Designing a minibinder against small, acid-soluble spore protein I

The starting design is an 85-residue minibinder that lays its first helix across the helical surface of its target, small, acid-soluble spore protein I from Bacillales, and pairs a strand with the target's N-terminus. Every structure here, and every verdict on whether binding rises, falls or holds, is computed rather than measured.

The target sequence is: MDLNLRHAIMQNVANNTKEQLEDTIEDAIQRGEEKYLPGLGVLFEAIWNHASEQQKDEMLATLEQAVKQQA

The starting binder is: SSKKRSEALVIFIGNYGDFLELGKKLKLDDVDSDFIDDKKDTMTLVNTKGEEKVVDLSKDSPDARRARQLRDEILENWRIMAENQ

Computed backbone of the complex, before any changes:
Amino acid sequence: MDLNLRHAIMQNVANNTKEQLEDTIEDAIQRGEEKYLPGLGVLFEAIWNHASEQQKDEMLATLEQAVKQQA
Amino acid sequence: SSKKRSEALVIFIGNYGDFLELGKKLKLDDVDSDFIDDKKDTMTLVNTKGEEKVVDLSKDSPDARRARQLRDEILENWRIMAENQ
Repeated sequence: MDLNLRHAIMQNVANNTKEQLEDTIEDAIQRGEEKYLPGLGVLFEAIWNHASEQQKDEMLATLEQAVKQQA
Repeated sequence: SSKKRSEALVIFIGNYGDFLELGKKLKLDDVDSDFIDDKKDTMTLVNTKGEEKVVDLSKDSPDARRARQLRDEILENWRIMAENQ
């Protein structure tokens, strides 16, 4: 069996609803382990690559606020 | 149910980190894929540069035990994905 990890994640999400994706992302984040970060990065990359410029601006504004609060 | 699909996806999300960690123990950085050969009883880790390390799954070693654990987890999740296709 040949498994590309990036492709496996994207194949699994192909038939997921928004609500299922939300549950998955929240579960992965809530587990709090470093092993989930690369795969969450794959999902974020997919979001970023399909986002409009306005959506990117909104995401960046949110991230900027989050980074300031963690400092 | 949607919970079963979410759990399978979370497992694949975590598997990326699991293979990166196993690769590092085998001195192979940036693992992004694997190949499981049931006939030879091996797992081959492959990194982003195409470099490979082979784990003999028949051995009684910490690396072989971890690799078998990951194999079993992946196989179960493939079955879950196939049912929800």

On the binder's first helix, L9, V10, F12, I13 and Y16 rest against the target, while G17 and D18 engage target K35. Binder strand residues D32, D34 and I36 make backbone hydrogen bonds to target L5, L3 and M1. The second helix reaches target M1, L3 and N12. Each mutant is made from, and compared with, the best design so far, the incumbent.

True or false: D32L, I74F and M81T together weaken predicted binding? True, and by a lot. Binder D32 pairs with target L5, while on the second helix I74 touches target M1 and L3, and M81 touches target N12. The mutant cannot be placed reliably on the target, so we cannot tell which edit does the harm.

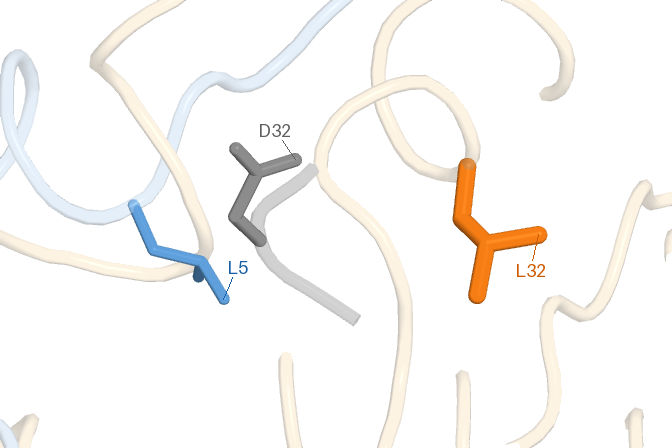
D32L beside target L5, overlaid on the earlier design's pose, with the old side chain gray, the new one orange and the target blue. These views use one predicted model apiece and draw its polar contacts as dashes; the text follows the consensus of the predictions, so the two can differ.

Is the effect of L9R on predicted affinity positive, negative or null? Null, so leucine stays. On the first helix it lies against target N12, V13 and T24. Arginine trades that packing for a hydrogen bond to T24, and binder E7 gains a salt bridge to target R31, so gains may offset losses.

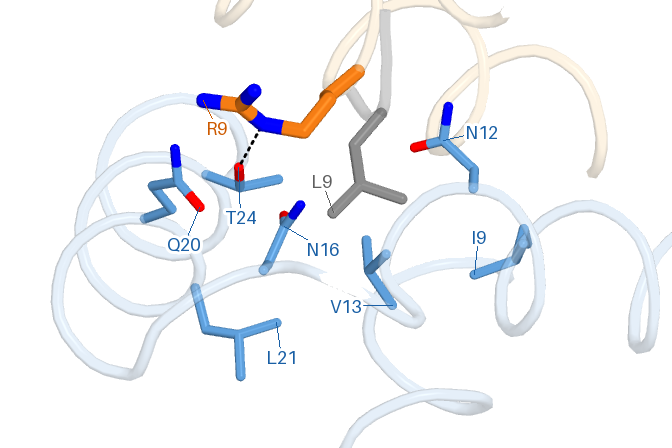
L9R among target N12, V13 and T24.

Which better describes the D34L mutant, a stronger binder than the incumbent or a weaker one? Far stronger, by prediction, and it becomes the incumbent. Both residues pair their backbone with target L3 and pack against it, but leucine probably suits that hydrophobic neighbour better, since burying a charge is costly. Binder R5 also gains a hydrogen bond to the backbone of target N12.

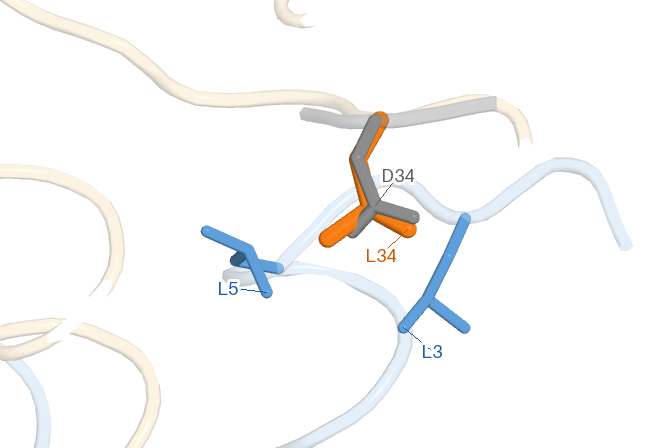
D34L beside target L3 and L5.

Would you say R5M, D18A and V31L push affinity up or down? Sharply down, the prediction says. Methionine cannot reproduce binder R5's side-chain hydrogen bonds to target N12 and N16, nor alanine D18's salt bridge to target K35. Binder V31, in a loop, only grazes target L5. The polar losses are plausible causes, but there is no dependable structure of the mutant complex to check.

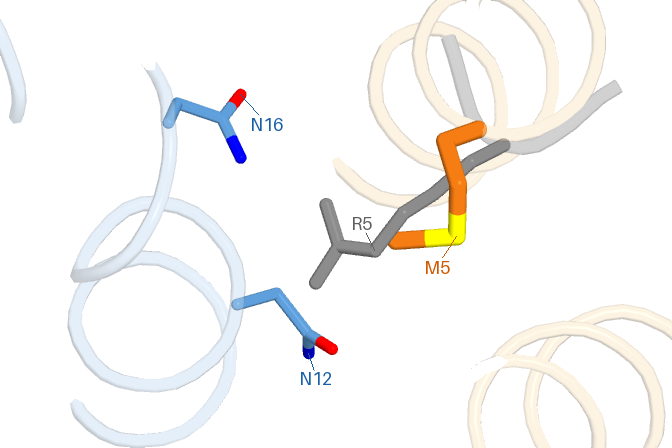
R5M near target N12 and N16.

Can you help me work out what I11L, V31S and M81R do to recognition of the target? Predicted recognition suffers badly. Binder position 11 still brushes target R31, S31 loses a faint touch on target L5, and R81 adds a hydrogen bond to target N12. Elsewhere, binder R5 loses its bond to that asparagine's backbone, S2 its bond to target Q20, and Y16 its packing on target V42. These losses may outweigh the gain.

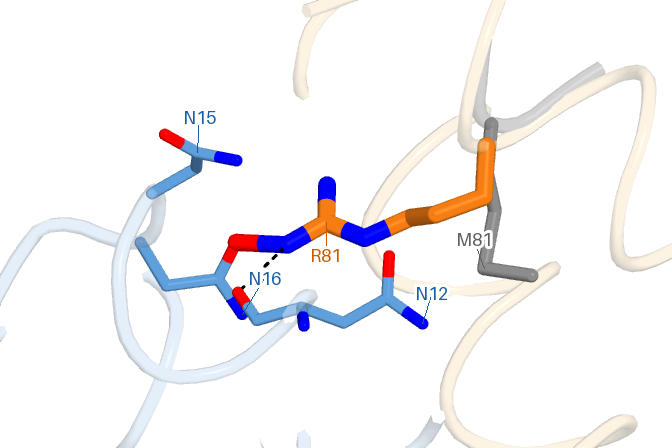
M81R near target N12, N15 and N16.

True or false: R5H, F12I and G17S make a weaker binder? True, far weaker in the prediction. All alter first-helix contacts: R5 bonds to target N12 and N16, F12 nestles among target L3, A8 and I9, and G17 bonds to the backbone of target K35. No trustworthy arrangement emerges for the mutant, leaving the cause open.

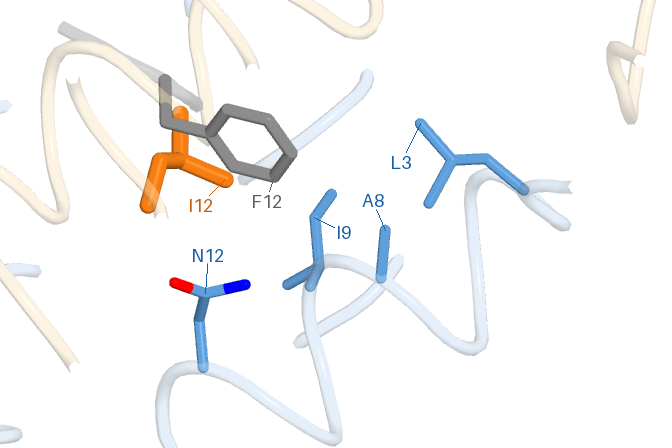
F12I among target L3, A8, I9 and N12.

Is the combined effect of V10L, F12W and Y16M positive, negative or null? Negative for computed affinity. Binder position 10 loses target T24, position 12 exchanges target I9 for N12, and position 16 exchanges target L5 for I9. The helix face stays hydrophobic, which suggests that shape matters too, though no edit can be singled out.

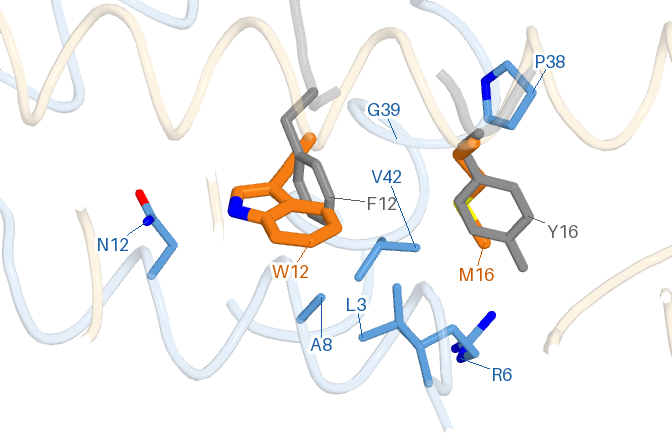
Y16M and F12W with target L3, R6, A8, N12, P38 and V42.

Does S6R give a stronger binder than the incumbent, or a weaker one? A stronger one, as modelled, and it is carried forward with D34L. The first-helix serine has no lasting contact, whereas arginine lies along target D23 and T24 and forms a salt bridge with target D27. Its length, its charge or both could suit this acidic patch.

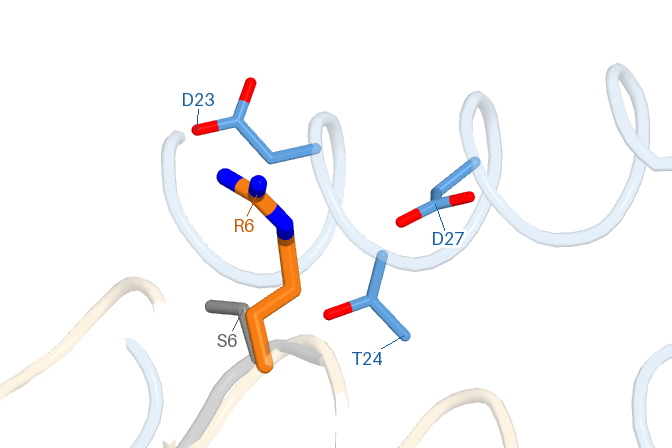
S6R beside target D23, T24 and D27.

What is your view: does G14Y move affinity up or down? Predicted affinity goes far down. The glycine scarcely meets target K35 and Y36. Tyrosine packs against both and hydrogen-bonds to target E33 and K35, yet binder G17 loses its backbone bond to K35. The ring probably crowds a place where the first helix needs to sit close.

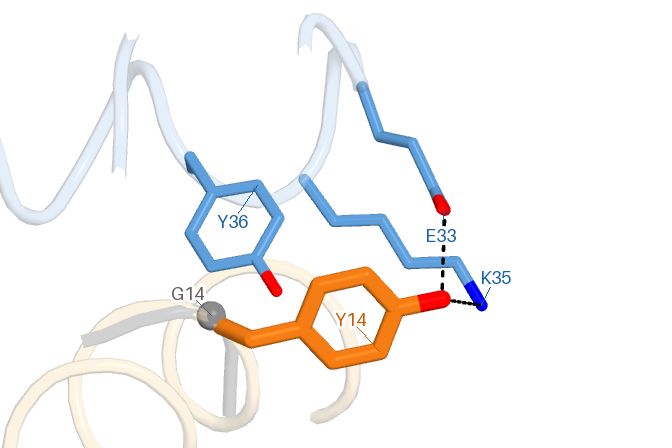
G14Y among target E33, K35 and Y36.

I wonder, how does I36F affect recognition? It looks essentially the same in the prediction, and the incumbent stays. This strand position loses its packing against target M1 but keeps the backbone bond, while binder F35 picks up contact with M1, perhaps in compensation.

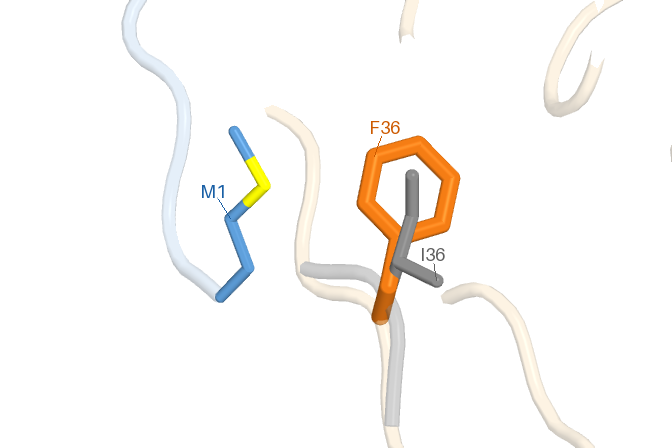
I36F beside target M1.

True or false: R6L weakens binding? False; predicted binding barely shifts, and arginine is retained. Leucine gives up the salt bridge to target D27 but still covers target D23 and T24. That suggests packing matters more than charge at this position.

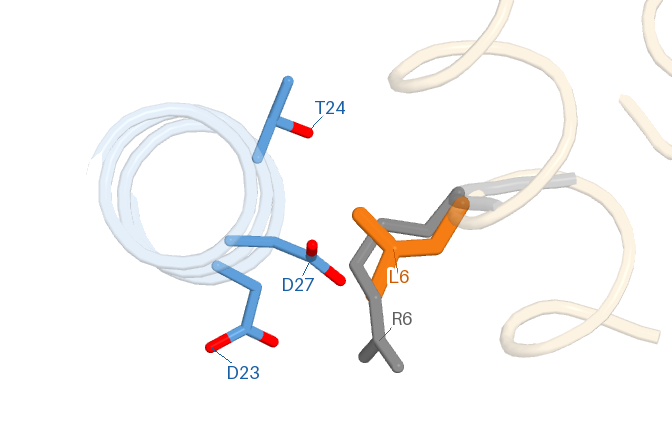
R6L beside target D23, T24 and D27.

Is R5G positive, negative or null for affinity? Negative, by computation. The arginine hydrogen-bonds to the backbone of target N12 and to target N16, while glycine holds no steady contact. Losing those bonds is the likely cost, and glycine may also loosen the helix.

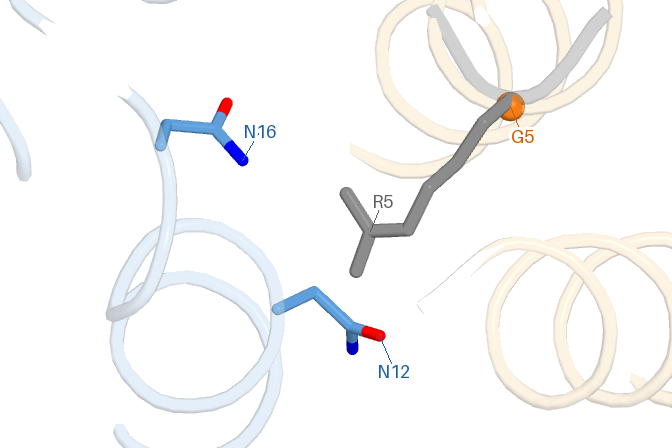
R5G near target N12 and N16.

Which fits the Q85N mutant, stronger or weaker than the incumbent? Neither; it is predicted to bind equivalently and is not adopted. The binder's terminal residue only skims target N15 in either form, so shortening it presumably disturbs little.

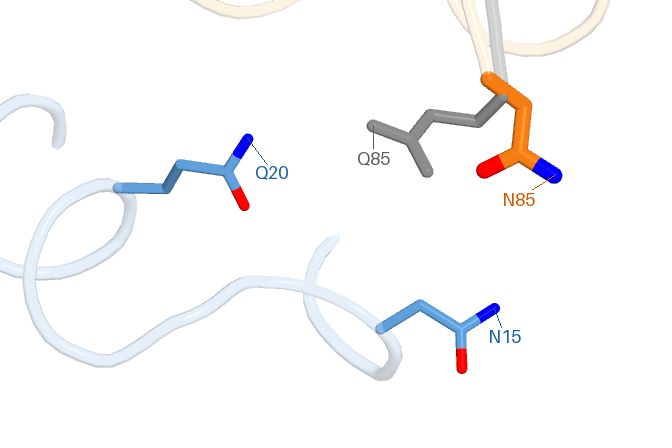
Q85N near target N15 and Q20.

In your opinion, do R6S, L75I and M81Y send affinity up or down? Steeply down, as computed. Binder S6 hydrogen-bonds to target T24 but lacks arginine's packing and salt bridge. On the second helix, I75 still meets target M1, and Y81 adds a bond to the backbone of target Q11. Meanwhile binder F12 loses target L3 and A8. Undoing S6R probably contributes, but the edits' shares cannot be separated.

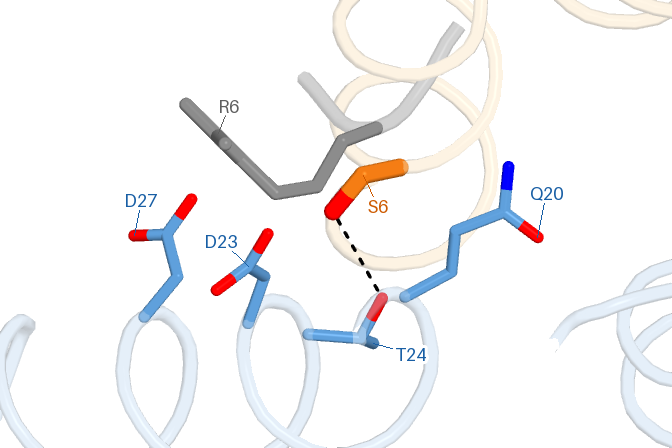
R6S with target Q20, D23, T24 and D27.

Could you tell me what V10M does to recognition? Modelled recognition suffers greatly. Valine sits among target T24, D27, A28 and R31, and methionine keeps these and adds target Y36. However, binder R5 loses target N16, and binder R6 and D18 lose packing on target T24 and K35, respectively. The longer side chain may nudge the helix out of place, consistent with the decline of the mutant containing V10L.

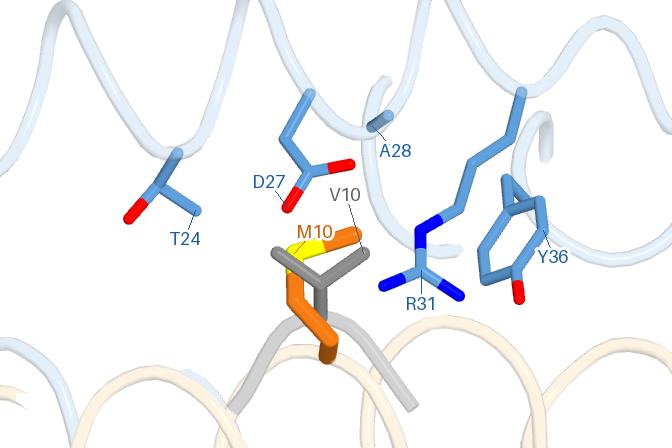
V10M among target T24, D27, A28, R31 and Y36.

True or false: G17Y lowers predicted affinity? True, and heavily. Tyrosine contacts target E34, K35 and P38, but glycine's backbone bond to K35 disappears, as does binder D18's packing there. As at position 14, bulk seems to obstruct a close approach.

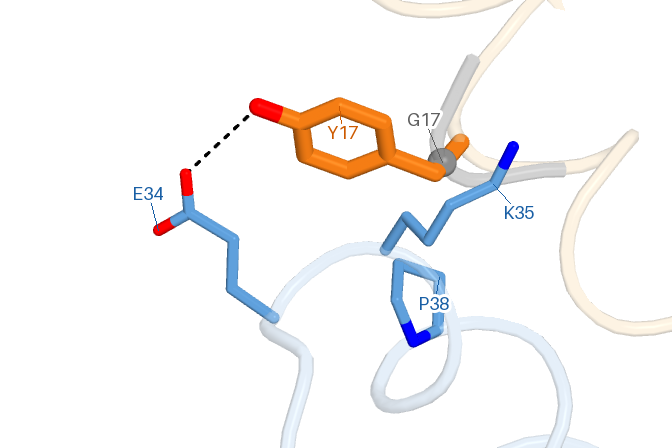
G17Y among target E34, K35 and P38.

Is the effect of I11N, F19I and W78L positive, negative or null? Positive for predicted affinity, and this mutant becomes the incumbent. Binder N11 turns a glancing contact with target R31 into a hydrogen bond, and I19 keeps the packing on target L5. On the second helix, L78 retains only target L3, giving up target M1, A8, Q11 and N12. Binder I13 gains target I9 and Y36, while Y16 loses target V42. A polar partner may suit target R31, but the credit belongs to the edits as a set.

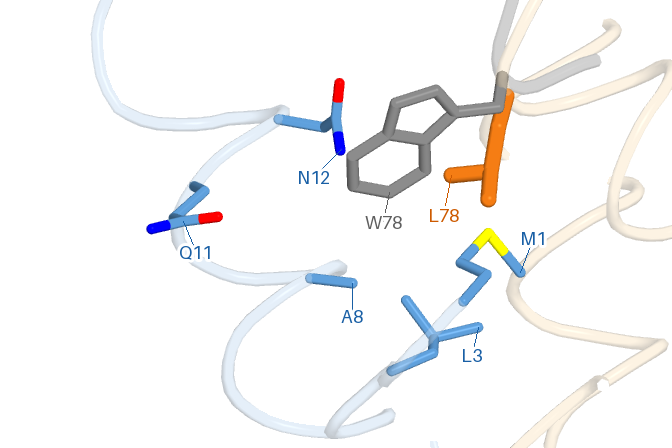
W78L with target M1, L3, A8, Q11 and N12.

That mutant is the best design overall. It carries S6R, I11N, F19I, D34L and W78L, has a confidently modelled interface, and is predicted to bind far better than the start.

Its sequence is: SSKKRREALVNFIGNYGDILELGKKLKLDDVDSLFIDDKKDTMTLVNTKGEEKVVDLSKDSPDARRARQLRDEILENLRIMAENQ

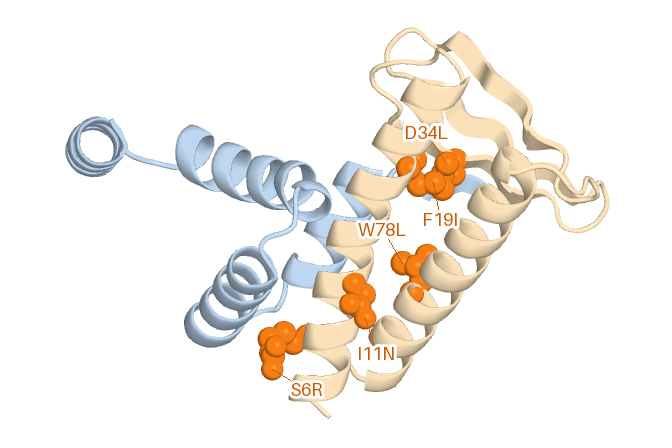
The final complex, with the target pale blue, the binder pale orange and the side chains that differ from the start as orange spheres.

So what does this target want from a binder? The predictions favor a strand whose positions 32, 34 and 36 pair with the target's N-terminus, with leucine rather than aspartate at 34 against target L3, the largest gain from a single edit. On the first helix they favor arginine at 5 for hydrogen bonding near target N12, a side chain at 6 large enough to cover target D23 and T24, and compact valine at 10. Binder F12, I13 and Y16 supply the central hydrophobic packing, though none is varied alone, and N11, I19 and L78 are supported only together.

Binder positions 9, 36 and 85 tolerate the replacements tried. What the predictions discourage is removing the side chain at 5, lengthening the one at 10, or putting a bulky ring in place of glycine at 14 or 17, even when the larger residue touches more of the target.